Redesigning a nanobody against a DUF1018 domain-containing protein

The target is a DUF1018 domain-containing protein: MTAKPLSPAQLKKIQTMFGKLGFEPEDKQGIISSLTNGRATSTKDITFDEAKYLINYLVGQAEPDKVTYQEQCRKVIGRIYRLSYEIGMSYGDTPEDKLMNCAKINKFCRERGAVKKNINEMNLQELKKTHKQFEAILQNNFDNAIRQLIRKSINQKVVMK

The starting nanobody, numbered sequentially like the target: QVQLQESGGGLVQAGGSLRLSCAASGSSISNSRLGWYRQAPGKQRELVAAINPLGEPTYANSVKGRFTISRDNAANTVYLQMNSLKPEDTAVYYCNVVDLLYRRGVANYWGQGTQVTVSS

The two are predicted to dock like this:
């Protein structure tokens, strides 16, 4: 049985709600992938029933004060996620890769993090502290790489002596 | 914080059946994508089955027609019924729970895994 596609009205409503809630393209892709069990990554490709469910759920999330706070949290989480790629913790871009990356980030945060919590349990201040920790990891990785290059150059001069 | 407890694994002869269960606590799974993944020794973890909040399932091609994923939101539990088991199904099976409004790095939980061994 071929499922009925979402209507143009549903598509417009979902896109409006994503904009209102401040979702980045990567977040929208993740939502669609999770909703469709990996079948789709674009809102245009969901079914009528999937769209109906998503609209009802997004409407319930659109409280004014909650939207502003959630948007701030989402932006900090996005920065942490981008840093996780730069420090070598995260890889790939498939929905399955993103789930595994999420698990790695949460495991790090629980075990080695400045805040001993999963990301989804953190408030805005805790997210900012975690973000600073990821920035420090990146800076330390960069400093270590520079030190290795300097040591290699020094060792080459010693050998040539 | 969601805690996941898997059960139902074990040793079974080829052609046999097993039913895996994953009970969630700490939060409702009603608005979550639920999944079962497996990992054989030396291989990457792979998706076996997933079921969305609407109850619509999806299966890996290798298990279609043999495995059935289901959810019981009232019991906060996801199941995997595994029939006509083959030695190739031998792996550690992991339960996965993802909040529908999944954001990178949030609301993604994994069980510790349960061993399924299918002997010929």

All structures and binding outcomes here are computed predictions, not measurements.

The first mutant is V98Q, in CDR3, where the valine only grazes target Ser34. It scores above the starting design and becomes the current lead. The binder shifts, and Gln98 hydrogen-bonds to Ser34, while binder Arg33 gains a bond to target Asn37. A longer, polar side chain probably suits the serine's hydroxyl better.

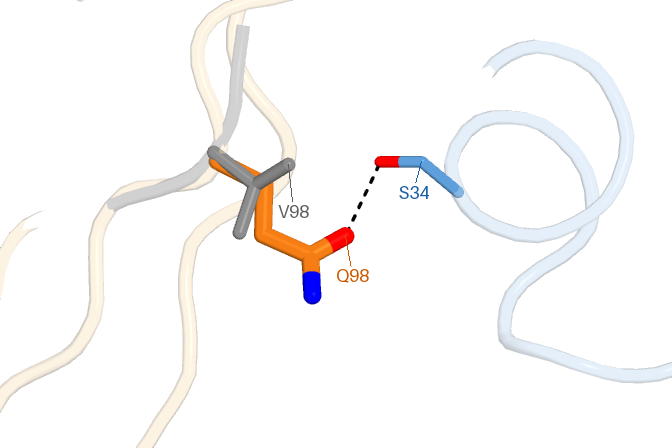
V98Q beside target Ser34, with the old side chain gray, the new one orange and the target blue. Dashes in these pictures mark polar contacts in a single prediction; the text follows the consensus of the predictions, so the two can differ.

S27N changes a CDR1 serine with no lasting target contact, and G105E a CDR3 glycine that brushes target Phe23, Asp27 and Ile31. Predicted binding is reduced, and no reliable binding arrangement emerges. Glutamate might crowd this spot or repel Asp27, though either replacement could be responsible.

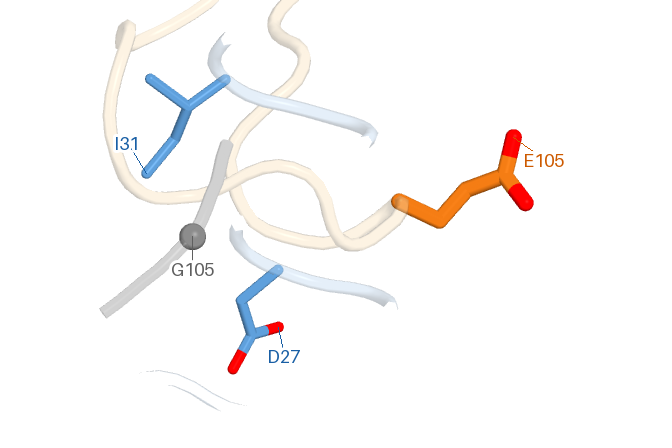
G105E near target Asp27 and Ile31.

Next come E56N and R104H. In CDR2, Glu56 bonds through its backbone to target Asn37 and lies near the like-charged Glu50. In CDR3, Arg104 bonds to the backbone of target Leu21 and rests against Phe23. The score is essentially unchanged, so the current lead stays. Asn56 keeps the backbone bond, while His104 just skims target Asp27. Either both changes matter little, or relieved repulsion offsets the lost contacts.

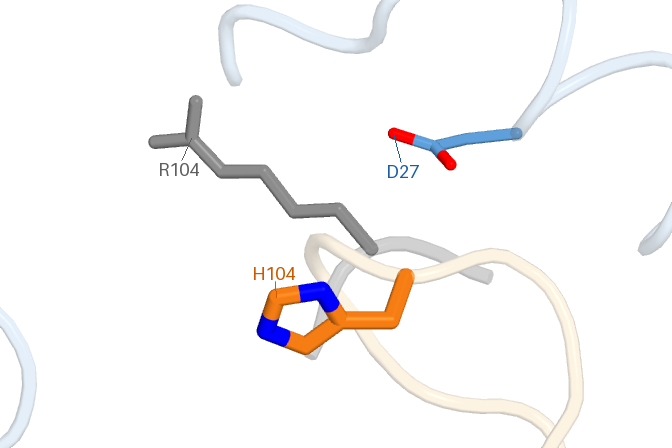
R104H beside target Asp27.

G26P and N31L both fall in CDR1. Gly26 makes no steady contact, but Asn31 hydrogen-bonds to target Tyr53 and lies against Tyr57. The pair is predicted to be severely damaging, and the model cannot place the binder with confidence. Leucine cannot supply that hydrogen bond, and proline may distort the loop.

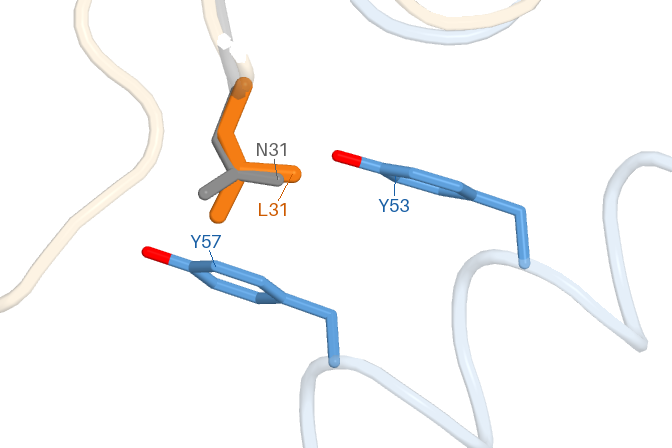
N31L near target Tyr53 and Tyr57.

G105I alone replaces the CDR3 glycine next to target Phe23, Asp27 and Ile31. This mutant scores below the current lead and has no dependable docking position. Since the glutamate mutant also suffered, the site probably needs glycine's small size or backbone flexibility.

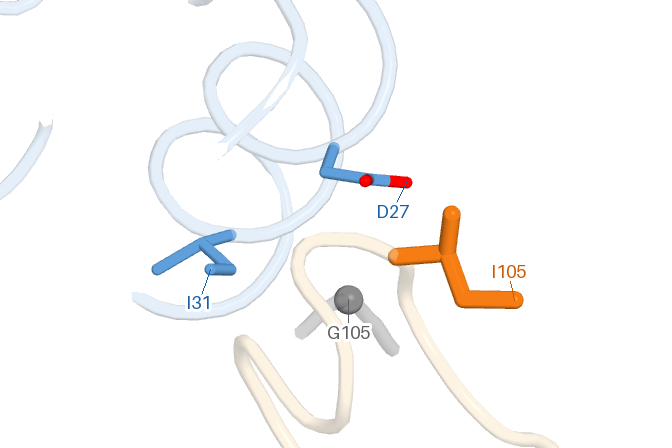
G105I near target Asp27 and Ile31.

In CDR3, Q98T replaces the glutamine bonded to target Ser34, and L101T the leucine nestled among target Phe23, Ile31, Tyr57 and Leu58. By the model, the mutant is less likely to bind, and its placement is uncertain. Threonine may be too short for either job.

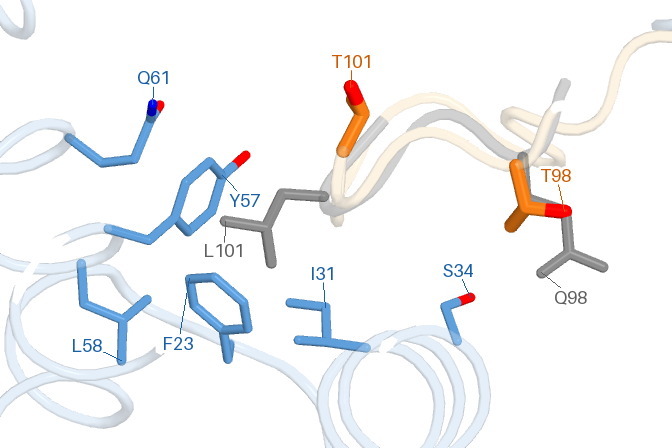
L101T and Q98T with target Phe23, Ile31, Ser34, Tyr57, Leu58 and Gln61.

R33A removes a CDR1 arginine that touches target Ser34 and bonds to Asn37. Alongside it, L100F enlarges a CDR3 leucine in light contact with target Ile31, Ser34, Leu35 and Tyr57. The combination is predicted to be advantageous, and both are kept. In a shifted complex, Phe100 presses against Ser34, Leu35, Tyr53 and Tyr57, and Ala33 still meets Ser34. The ring plausibly fills this largely hydrophobic patch better, perhaps with alanine making room, but their contributions cannot be separated.

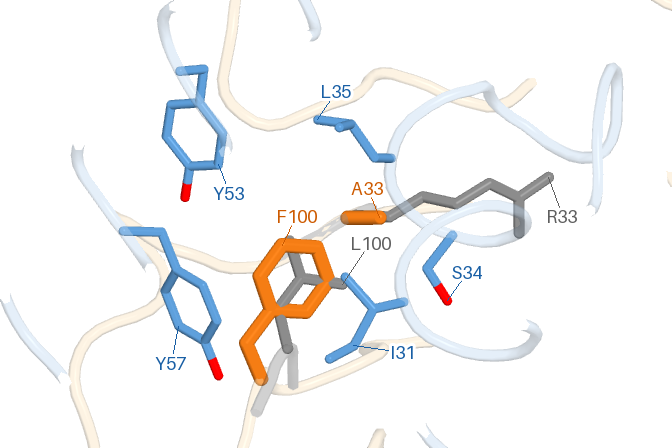
L100F and R33A with target Ile31, Ser34, Leu35, Tyr53 and Tyr57.

S28D alters a CDR1 serine with no regular partner, and A50H a CDR2 alanine lying against target Asn37. The result is inferior by the score. Asp28 forms a salt bridge with target Lys75 and His50 still touches Asn37, but the binder moves, and its Asn52 and Glu56 lose their backbone bonds to Asn37. The bulkier histidine may push CDR2 out of position.

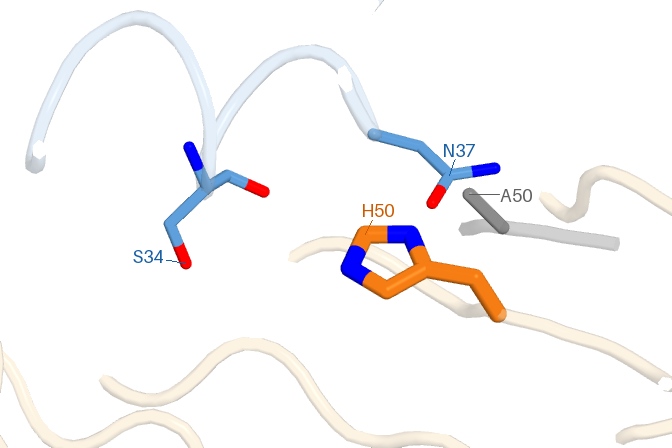
A50H beside target Ser34 and Asn37.

N52Y and T58S change CDR2. Asn52 bonds to the backbone of target Leu35 and, through its own backbone, to Asn37; Thr58 also touches and bonds to Asn37. Predicted binding is greatly reduced, with no convincing complex. Tyrosine is the likelier cause, being much larger and ill-shaped to copy asparagine's bond.

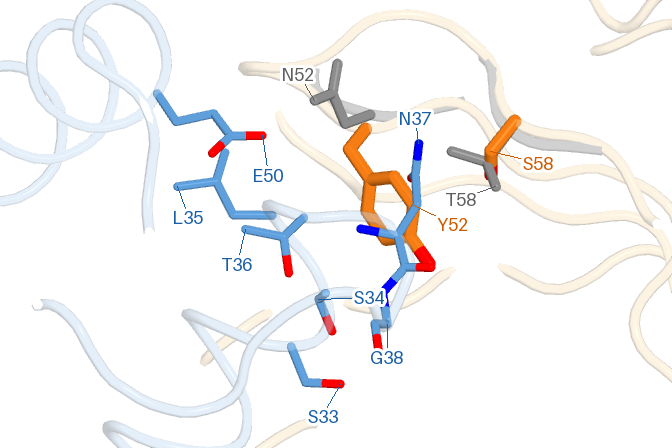
N52Y and T58S near the target stretch from Ser33 to Gly38, and Glu50.

L54N replaces a CDR2 leucine resting on target Asp49 and Tyr53, and L101N a CDR3 leucine whose backbone now bonds to target Tyr57. The mutant scores below the current lead. Asn54 bonds to Asp49's backbone, but Asn101 hardly reaches Tyr57, and the repositioned binder loses Tyr102's contacts with target Gln61 and Val67. The new bond apparently does not repay what the leucines provided.

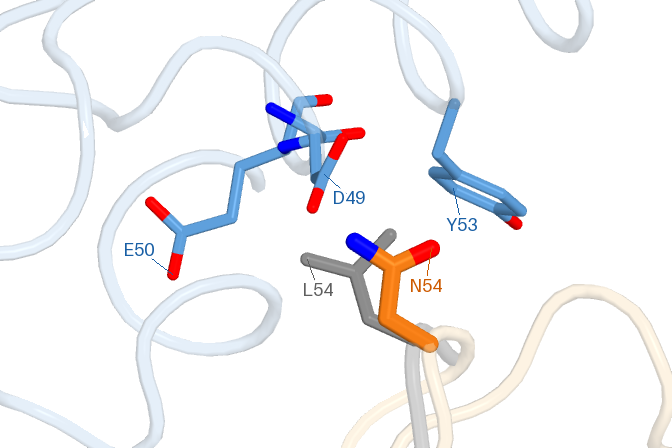
L54N with target Asp49, Glu50 and Tyr53.

S28Y puts a ring at the unengaged CDR1 serine, while E56S removes the CDR2 glutamate near target Asp49 and Glu50. The pair is predicted to be damaging. Tyr28 reaches target Cys73 and the backbone of Met122, and Ser56 keeps the backbone bond to Asn37. However, binder Phe100 leaves target Leu35, and Gly105 loses a bond to target Asp27. The tyrosine may draw the binder away from its main site.

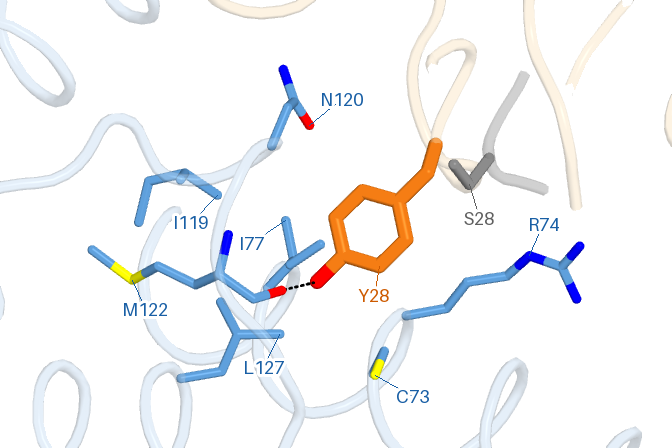
S28Y among target Cys73, Arg74, Ile77, Ile119, Asn120, Met122 and Leu127.

T58S returns, trimming the CDR2 threonine bonded to target Asn37, now with D99K at a CDR3 aspartate that has no steady contact. The mutant is superior by the score and becomes the current lead. Ser58 touches Asn37 without the bond, Lys99 finds no stable partner, and a shift brings binder Phe100 against target Ile31. These contacts do not clearly explain the gain, but they accompany a serine that now looks acceptable, pointing to N52Y for the earlier drop.

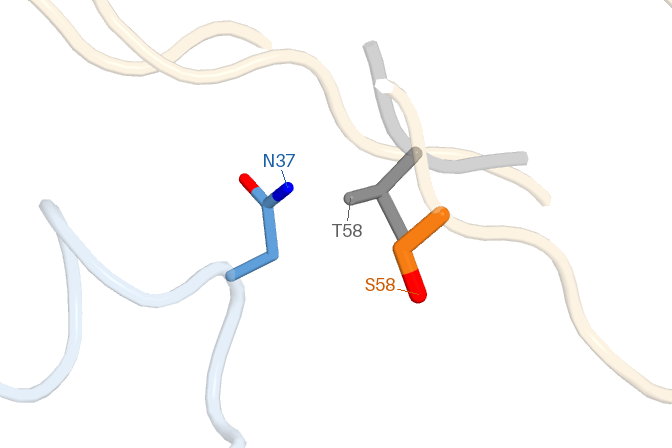
T58S beside target Asn37.

S30I replaces a CDR1 serine lacking consistent contacts, and E56T the CDR2 glutamate near target Asp49 and Glu50. Predicted binding is improved, and both are carried forward. Ile30 grazes target Tyr53, Thr56 retains the backbone bond to Asn37, and binder Tyr102 gains bonds to the backbone of target Glu63 and Asp65. Less repulsion may help, but the mutants with asparagine or serine at 56 did not improve, so charge alone is not a sufficient explanation.

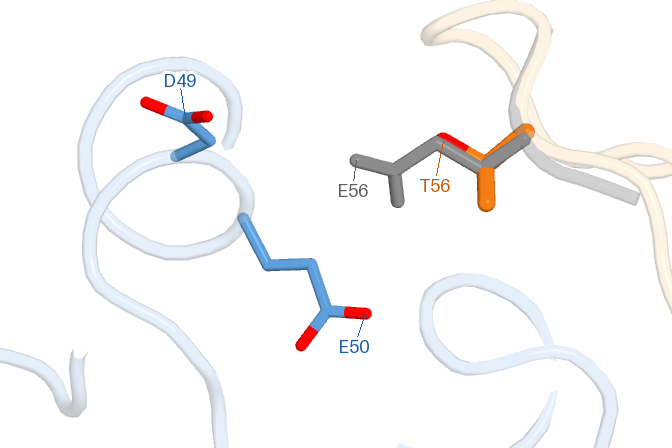
E56T near target Asp49 and Glu50.

P57A changes a CDR2 proline at the edge of target Asn37. R103I removes a CDR3 arginine that lies against target Gln61 and bonds to the backbone of Gln61 and Ala62. The mutant scores far below the current lead. The binder shifts, leaving Ala57 still marginal to Asn37 and Ile103 faintly touching target Gln70, while Tyr102 loses target Glu63 and Pro64. Losing the arginine's bonds is the likely cause.

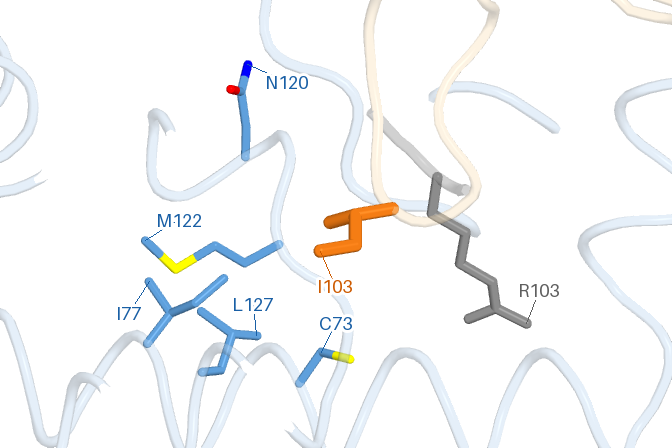
R103I with target Cys73, Ile77, Asn120, Met122 and Leu127.

R103I by itself removes the same links to target Gln61 and Ala62. By the model, this mutant is much less likely to bind, so the replacement suffices for a large loss. Ile103 settles against target Phe23, Glu71 and Arg74, while binder Leu101 and Tyr102 lose bonds to target Tyr57 and Glu63. Arginine probably anchors CDR3 by capping the end of a target helix, which isoleucine's side chain cannot do.

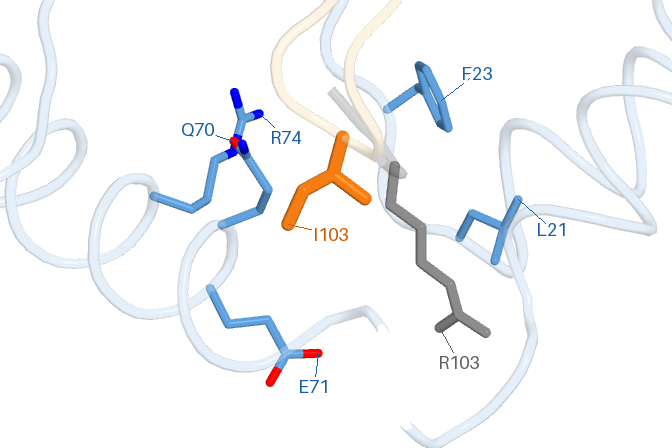
R103I with target Leu21, Phe23, Gln70, Glu71 and Arg74.

N52M replaces the CDR2 asparagine bonded to target Leu35 and Asn37, and R104V a CDR3 arginine now only brushing target Phe23, Asp27 and Ile31. Predicted binding falls sharply, and no trustworthy arrangement is found. The mutant with His104 was tolerated, whereas both mutants lacking Asn52 fare badly, which suggests that its amide matters, although it was never replaced alone.

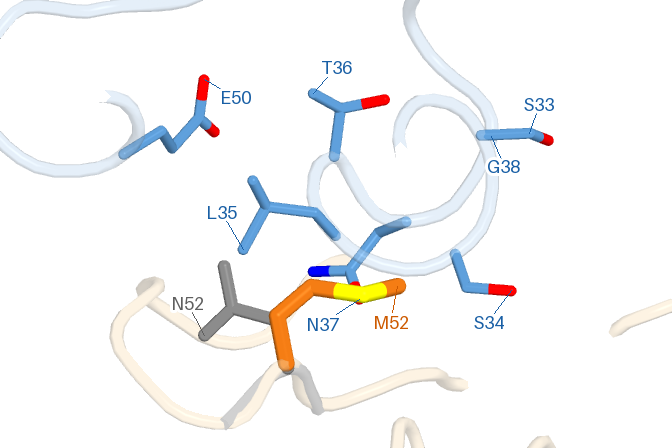
N52M near the target stretch from Ser33 to Gly38, and Glu50.

The best design carries S30I, R33A, E56T, T58S, V98Q, D99K and L100F. It scores far above the start, with a confidently predicted interface.

Its sequence is: QVQLQESGGGLVQAGGSLRLSCAASGSSIINSALGWYRQAPGKQRELVAAINPLGTPSYANSVKGRFTISRDNAANTVYLQMNSLKPEDTAVYYCNVQKFLYRRGVANYWGQGTQVTVSS

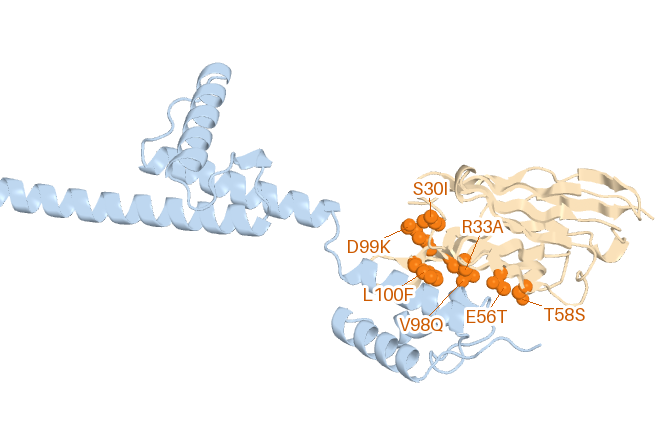
The final complex, with the target pale blue, the binder pale orange and the changed side chains as orange spheres.

For this target, the predictions favor an aromatic binder residue at 100 against target Ile31, Leu35, Tyr53 and Tyr57, with glutamine at 98 bonding to target Ser34 and alanine nearby at 33. They favor binder Asn31 facing target Tyr53, Asn52 bonding to target Leu35's backbone, and compact residues at 50, 56 and 58 around target Asn37. Binder Arg103 and Tyr102 should keep their hydrogen bonds to the target backbone between Gln61 and Asp65, and the leucines at 54 and 101 are best retained. The evidence is most direct for Gln98, Arg103 and Gly105, each tested by a single replacement. The predictions discourage bulk at 50, 52 or 105, a hydrophobic substitute at 103, and peripheral contacts from position 28 that come at the expense of the central ones.